Client: The target is a STAS/SEC14 domain-containing protein from Pseudomonadota, or possibly one domain of it: MDYQLTLVEKPGYLHAIATGSNSRETVALYLMQGLKECEARGCRRVLIESRLEGPRLPPWDTFEIASWHARLDQGIFDAIAYVDAKAPADMLDFVENVTSSRGLPLRVFPSAAAAEQWLASTLDEANAPPAMTGQNA

The starting nanobody is: QVQLVESGGGLVQAGGSLRLSCAASGSIFNIYVMGWYRQAPGKQRELVAAIMSTGMTVYADSVKGRFTISRDNAKNTVYLQMNSLKPGDTAVYYCNLLQKRGRRLGDYWGQGTQVTVSS

The predicted pose of the binder on its target:
């Protein structure tokens, strides 16, 4: 298989880094492997960082994979940060929109540093008192 | 618990064909992916093919065009049609099933079936 997934356990989340060639097969597989590894560790907070080389997936493949994971991953994660510095911003927005509209706690970021800041902030919010957490419109 | 029963392995000459089957039984819920992995002596287990609940299929580059994965939803059975077999396809082939039960994933593996391709 033309990818490798590197897992780094961090305080409060798992950092999963994919390297190799970008394809429909490698993207589907590294995401599934990352999900299985998080489950095995009891980790509910993950930073997914793609460093795969090559063209990003066309919209049909992107939609299929994002939709499948939005259904599969529900209730398993408290926070998912996704980073792909090589992806166009509109592709990342599309991934976030597809997953978030289906209830997955996923946000996209331009860098691992930004993703880590968000993961730290969501841990703080999870520990906040549950007083007026609802936002009135 | 889920049990996976593999069949169809064996010895075949190079250029030949085999069809693997894997039937899932037990506490079956929402099956998200079924697939086949293989492990040759001294190598890491690698994906061969998988079929997702949406019908999307993925294949290792080394088997594309030669192997076909399919699924019978009514029987919770996945098949791997292996054509144009090469000695490099020799390995133990494992069935894998990933399902969701409530908030937990179930990741199940068969005991494996030997495929040997003679030159």
């Amino acid at each position: 298989m033309d990818y490798q997934l590197t897992l780094v356990e961090k305080p409060g989340y798992l950092h999963a880094i994919a390297t190799g060639s970008n394809s429909r097969e490698t993207v589907a597989l590294y995401l599934m492997q990352g999900l299985k590894e998080c489950e095995a560790r009891g980790c509910r907070r993950v930073l997914i960082e793609s460093r795969l080389e090559g063209p990003r997936l066309p919209p049909w493949d992107t939609f299929e994979i994002a939709s499948w994971h939005a259904r599969l991953d529900q209730g398993i994660f408290d926070a998912i940060a996704y980073v792909d510095a090589k992806a166009p911003a509109d592709m990342l927005d599309f991934v976030e929109n597809v997953t978030s509209s289906r209830g997955l706690p996923l946000r996209v970021f331009p860098s691992a540093a930004a993703a880590e800041q968000w993961l730290a902030s969501t841990l703080d919010e999870a520990n906040a008192p549950p007083a007026m957490t609802g936002q009135n419109a | 618990q889920v049990q996976l029963v593999e069949s169809g392995g064996g010895l075949v000459q190079a250029g030949g064909s085999l069809r693997l089957s894997c039937a899932a039984s037990g506490s079956i819920f929402n099956i998200y992916v079924m697939g086949w992995y293989r492990q040759a002596p001294g190598k890491q287990r690698e994906l061969v093919a998988a079929i997702m609940s949406t019908g999307m299929t993925v294949y290792a580059d080394s088997v594309k065009g030669r192997f076909t994965i399919s699924r019978d939803n009514a029987k919770n059975t996945v098949y791997l049609q292996m054509n144009s077999l090469k000695p490099g396809d020799t390995a133990v082939y494992y069935c894998n099933l990933l399902q969701k039960r409530g908030r937990r994933l179930g990741d199940y593996w068969g005991q494996g079936t030997q495929v040997t391709v003679s030159s």

Consultant: All structures and changes in binding here are computed, not measured.

Client: The first trial pairs Met52→Val in CDR2 with Leu98→Val in CDR3, numbering sequentially along each chain. Met52 rests against target Trp68, and Leu98 against target Met32 and Lys36. Does the variant bind more tightly than the starting design?

Consultant: No, it is predicted to bind less tightly, with no reliable pose. The short valines may not reach those partners, though neither can be blamed alone. The starting design remains the incumbent, the best so far.

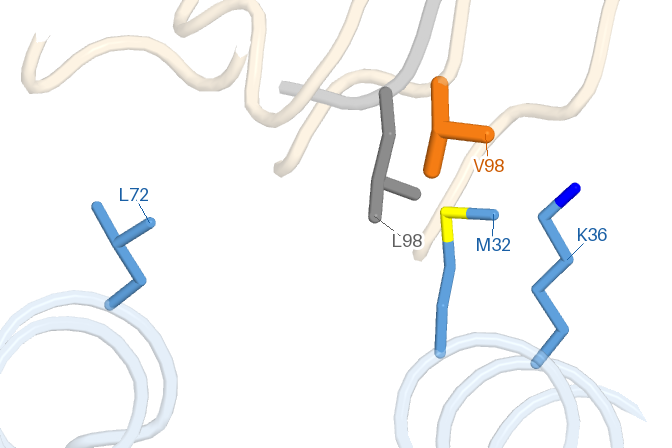
Leu98→Val with target Met32, Lys36 and Leu72; close-ups show old side chains in gray, new ones in orange and target residues in blue. Dashes in these pictures mark polar contacts in a single prediction; the text counts only contacts that most of the models share.

Client: Next come Met56→Glu and Arg103→Lys. In CDR2, Met56 touches target Arg24, Glu64 and Ile65; in CDR3, Arg103 touches target Gly75, near the similarly charged Arg44. True or false: this variant would outperform the incumbent.

Consultant: False, it is expected to underperform, and its placement is uncertain. Glutamate may be unwelcome beside target Glu64, while lysine keeps the positive charge near Arg44.

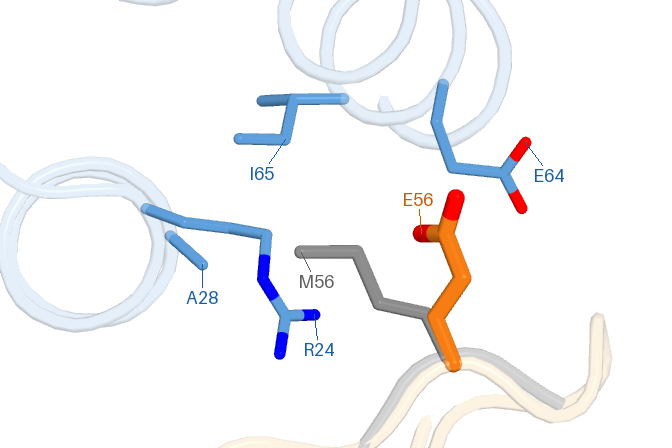
Met56→Glu, overlaid on the earlier pose, with target Arg24, Ala28, Glu64 and Ile65.

Client: What happens to binding with Leu98→Phe, at the position facing target Met32 and Lys36?

Consultant: It likely goes down. No trustworthy complex emerges, so contacts cannot say why. Perhaps this design, as it sits, accommodates the ring poorly.

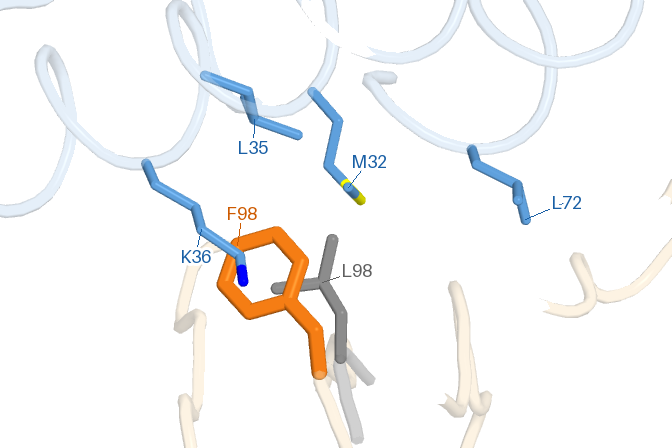
Leu98→Phe with target Met32, Leu35, Lys36 and Leu72.

Client: Is Met52→His a favourable replacement for the residue lying against target Trp68?

Consultant: No, the prediction is unfavourable, and the pose is unresolved. Histidine may be too polar to replace methionine against that broad ring.

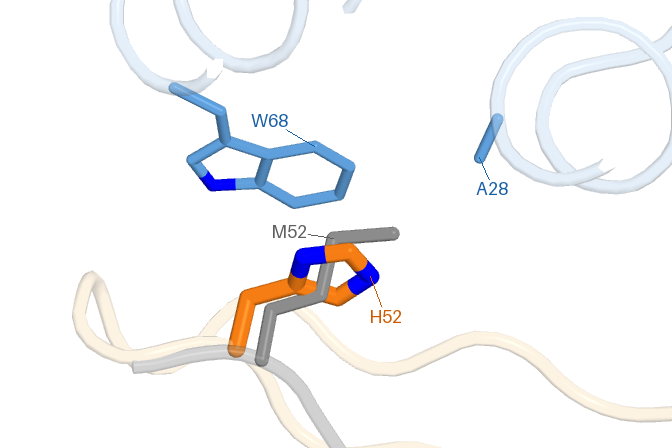
Met52→His with target Ala28 and Trp68.

Client: Arg103 sits by target Gly75 and Arg44, and its CDR3 neighbour Leu105 contacts target Leu35, Glu39 and Ile76. Does combining Arg103→Leu with Leu105→Ala improve binding?

Consultant: No, predicted binding worsens, without a dependable pose. Any relief of charge repulsion may be outweighed by the hydrophobic contact that alanine gives up, but the two effects cannot be separated.

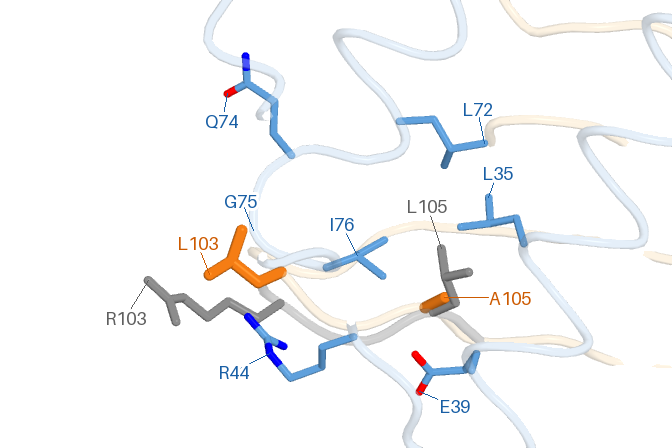
Leu105→Ala and Arg103→Leu, overlaid on the earlier pose, with target Leu35, Glu39, Arg44, Gly75 and Ile76.

Client: Would the nanobody bind better or worse after Leu105→Asn alone, next to target Leu35, Glu39 and Ile76?

Consultant: Worse, apparently, with no clear docking predicted. Asparagine is near leucine in size but polar, which suggests that target Leu35 and Ile76 prefer a hydrophobic partner.

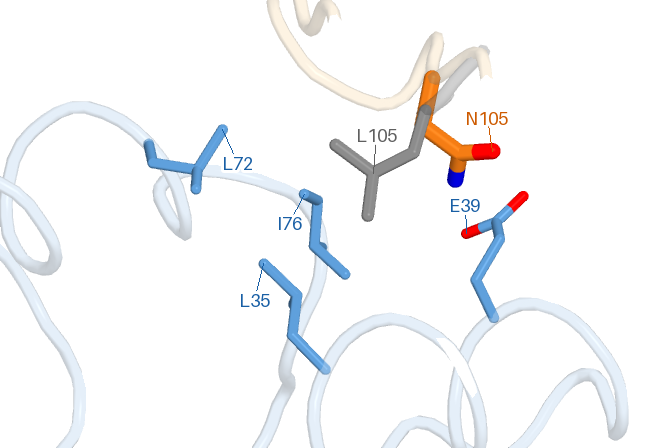
Leu105→Asn, overlaid on the earlier pose, with target Leu35, Glu39, Leu72 and Ile76.

Client: Asp107 in CDR3 forms a salt bridge with target Lys36. Does the Asp107→Arg variant bind more tightly than the incumbent?

Consultant: No, less tightly by prediction. There is no credible pose to inspect, but reversing the charge would remove the bridge and could repel the lysine.

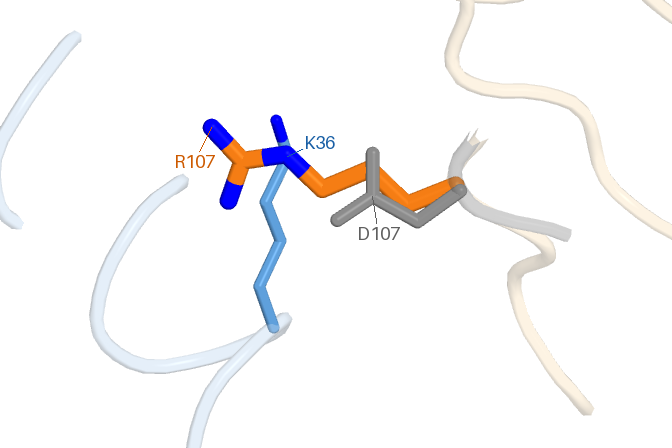
Asp107→Arg, overlaid on the earlier pose, with target Lys36.

Client: True or false: Met52→Phe, replacing the methionine against target Trp68, would outperform the incumbent.

Consultant: True, it is predicted to outperform it by a wide margin, and becomes the incumbent. Phe52 keeps target Trp68 and also reaches Ala28, Leu29 and Met32. A large nonpolar ring probably fills this helical patch as methionine, the shorter valine and the more polar histidine cannot.

Elsewhere, binder Tyr32 gains contact with target Leu35 and hydrogen bonds to Asp73 and the Leu72 backbone. Binder Met56 leaves target Ile65, Thr57 loses its backbone hydrogen bond to target Arg24, and Lys64 loses its salt bridge to target Glu25, so those links seem dispensable.

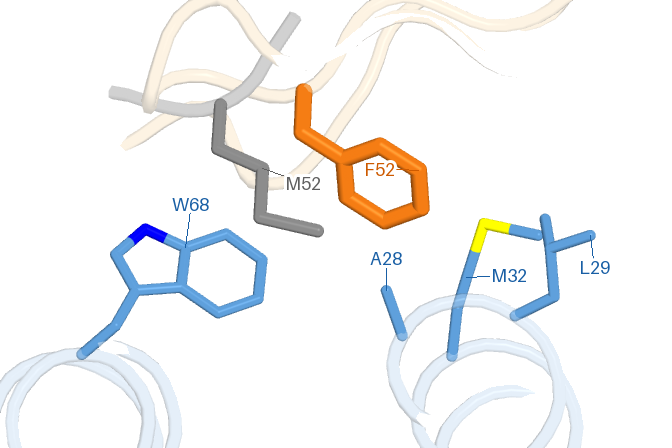
Met52→Phe with target Ala28, Leu29, Met32 and Trp68.

Client: With Phe52 in place, CDR3's Lys100 hydrogen-bonds to the backbone of target Leu72 and Gln74 and touches Leu72 and Ile76. Arg103 still lies by target Gly75 and Arg44. What happens with Lys100→Arg plus Arg103→Gly?

Consultant: Binding likely falls sharply. Arg100 keeps both hydrogen bonds but leans on target Gln74 instead of Leu72 and Ile76. Gly103 only grazes target Gly75 and Ile76, and binder Tyr32 loses its bond to target Asp73. Poorer packing and a floppier loop could both contribute, so neither replacement takes sole blame.

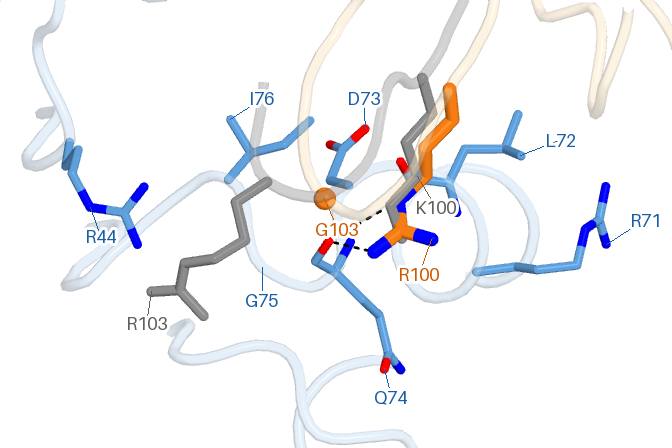
Lys100→Arg and Arg103→Gly with target Arg44, Leu72, Gln74, Gly75 and Ile76.

Client: Leu105 touches target Leu35, Glu39 and Ile76, and its backbone now hydrogen-bonds to Glu39. Is Leu105→Ser favourable?

Consultant: No, it is predicted to be strongly unfavourable, leaving no convincing pose. As with alanine and asparagine, the likely cost is leucine's hydrophobic bulk.

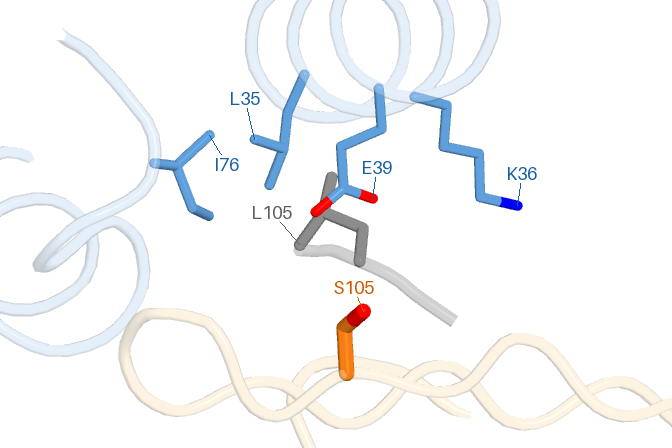
Leu105→Ser with target Leu35, Lys36, Glu39 and Ile76.

Client: Asp107 still pairs with target Lys36. Does Asp107→Gln improve binding?

Consultant: No, computed binding is much worse, and the placement is doubtful. Glutamine can hydrogen-bond but is neutral, which suggests that the negative charge itself matters.

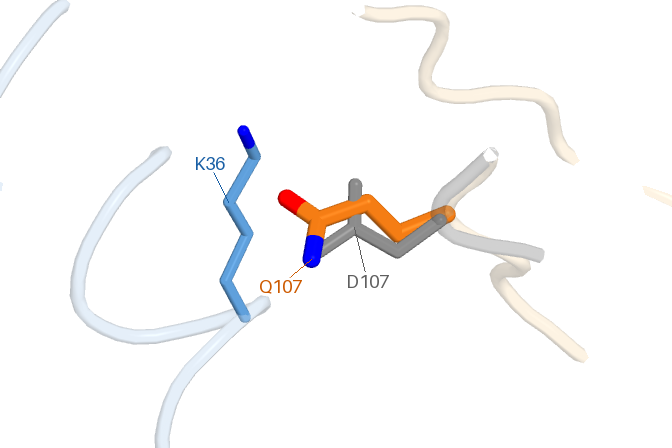
Asp107→Gln, overlaid on the earlier pose, with target Lys36.

Client: Tyr32 in CDR1 contacts target Leu35, Trp68 and Leu72, and hydrogen-bonds to Asp73 and the Leu72 backbone. Would binding be better or worse after Tyr32→Met?

Consultant: Worse, according to the prediction. The new methionine touches only target Arg71 and Leu72, without either hydrogen bond. Binder Met56 regains target Glu64 and Ile65, and Thr57 its bond to target Arg24, but Met56 leaves target Ala28, and Phe52 loses target Ala28 and Met32. Tyrosine may therefore help seat CDR2 as well as making its own contacts.

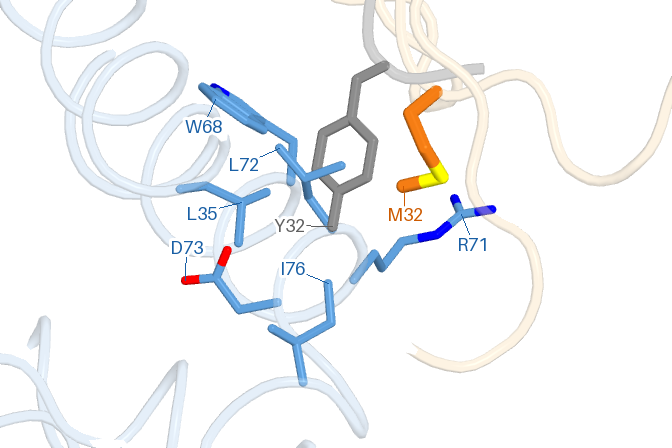
Tyr32→Met with target Leu35, Trp68, Arg71, Leu72 and Asp73.

Client: Does Asp107→Val, replacing the salt-bridge partner of target Lys36, bind more tightly than the incumbent?

Consultant: No, it is expected to bind far less tightly, with no settled pose. Positive, neutral polar and hydrophobic replacements all fare worse here, pointing to the lost charge pair.

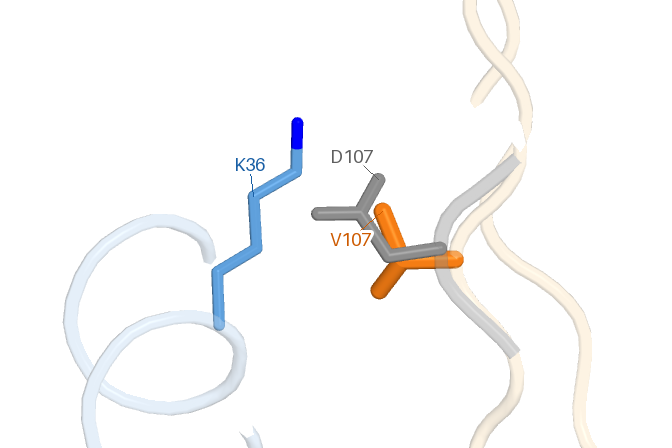
Asp107→Val, overlaid on the earlier pose, with target Lys36.

Client: In the incumbent, Met56 touches target Arg24, Glu25 and Ala28, while Leu98 touches only target Lys36. True or false: Met56→Leu with Leu98→Phe would outperform it.

Consultant: True, the pair is predicted to bind better, and both replacements join the incumbent. Leu56 keeps target Arg24 and Glu25 but not Ala28. Phe98 spans target Met32, Leu35 and Lys36, while binder Lys100 loses target Ile76.

The ring's wider coverage may help, yet the same replacement alone hurt the starting design. Its value may depend on Phe52 or Leu56, and this trial cannot divide the credit between its two replacements.

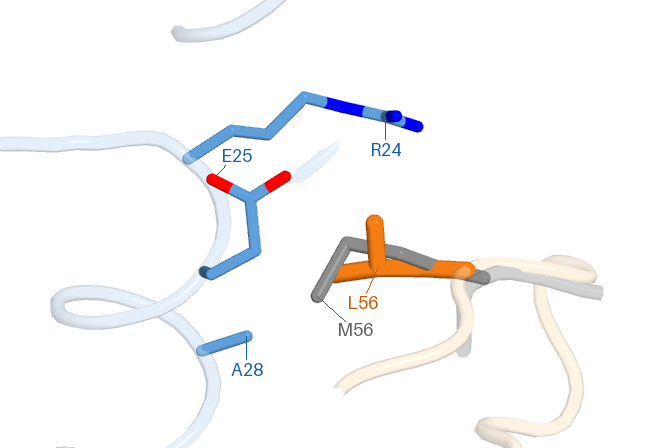
Met56→Leu with target Arg24, Glu25 and Ala28.

Client: Tyr32 retains its contacts with target Leu35, Trp68 and Leu72 and its hydrogen bonds to Leu72 and Asp73. Leu56 lies against target Arg24 and Glu25. What happens with Tyr32→Ile plus Leu56→Thr?

Consultant: Binding likely drops steeply. Ile32 keeps target Trp68 and Leu72 but loses Leu35 and both hydrogen bonds, and Thr56 merely brushes target Arg24. Binder Arg104's salt bridge and Leu105's backbone bond to target Glu39 also disappear. Losing tyrosine's ring and hydroxyl plausibly hurts, as with methionine, though threonine may share the blame.

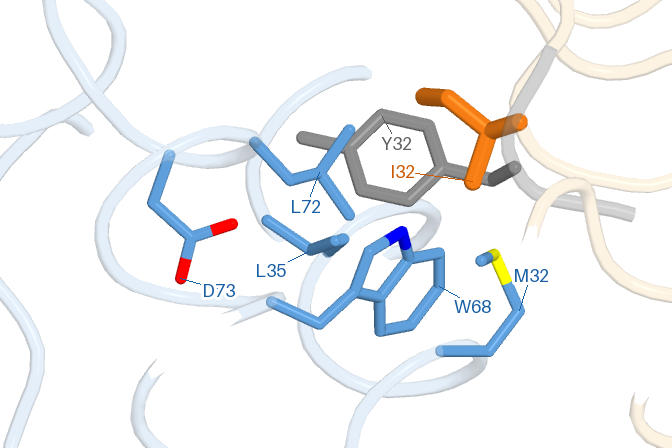
Tyr32→Ile with target Met32, Leu35, Trp68, Leu72 and Asp73.

Client: Which design is best overall?

Consultant: The one carrying Met52→Phe, Met56→Leu and Leu98→Phe, which has a confidently modelled interface and is predicted to bind far better than the start: QVQLVESGGGLVQAGGSLRLSCAASGSIFNIYVMGWYRQAPGKQRELVAAIFSTGLTVYADSVKGRFTISRDNAKNTVYLQMNSLKPGDTAVYYCNLFQKRGRRLGDYWGQGTQVTVSS

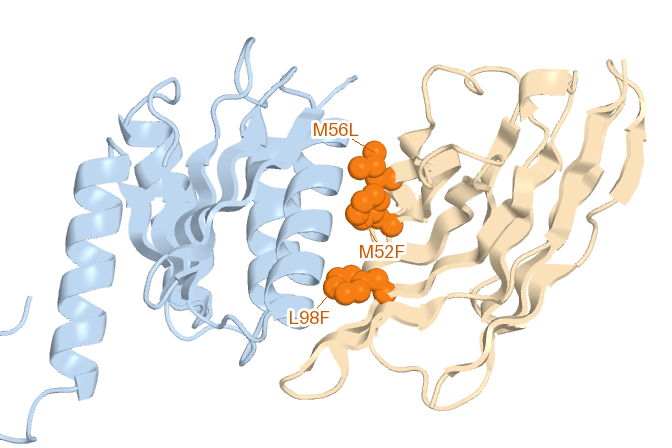
The whole final complex, with the target in pale blue, the binder in pale orange and side chains that differ from the start as orange spheres.

Client: What does this target want from a binder?

Consultant: The predictions favour large hydrophobic side chains across its helices, supported by specific polar contacts. Binder Phe52 gives the clearest gain, covering target Ala28, Leu29, Met32 and Trp68. Tyr32 supplies a ring against target Leu35, Trp68 and Leu72, plus hydrogen bonds to Leu72 and Asp73. Leu105 covers target Leu35 and Ile76, and Asp107 offers a negative charge to target Lys36. Phe98 is favoured only in company with Phe52 and Leu56.

They favour keeping binder Lys100 and Arg103 too, although that evidence comes only from paired replacements. Arg103's nearness to target Arg44 looks like a flaw, yet no variant replacing it improves.

They argue against small or polar residues at binder positions 52 and 105, removing the charge at 107, and trading Tyr32 for a side chain that is merely hydrophobic.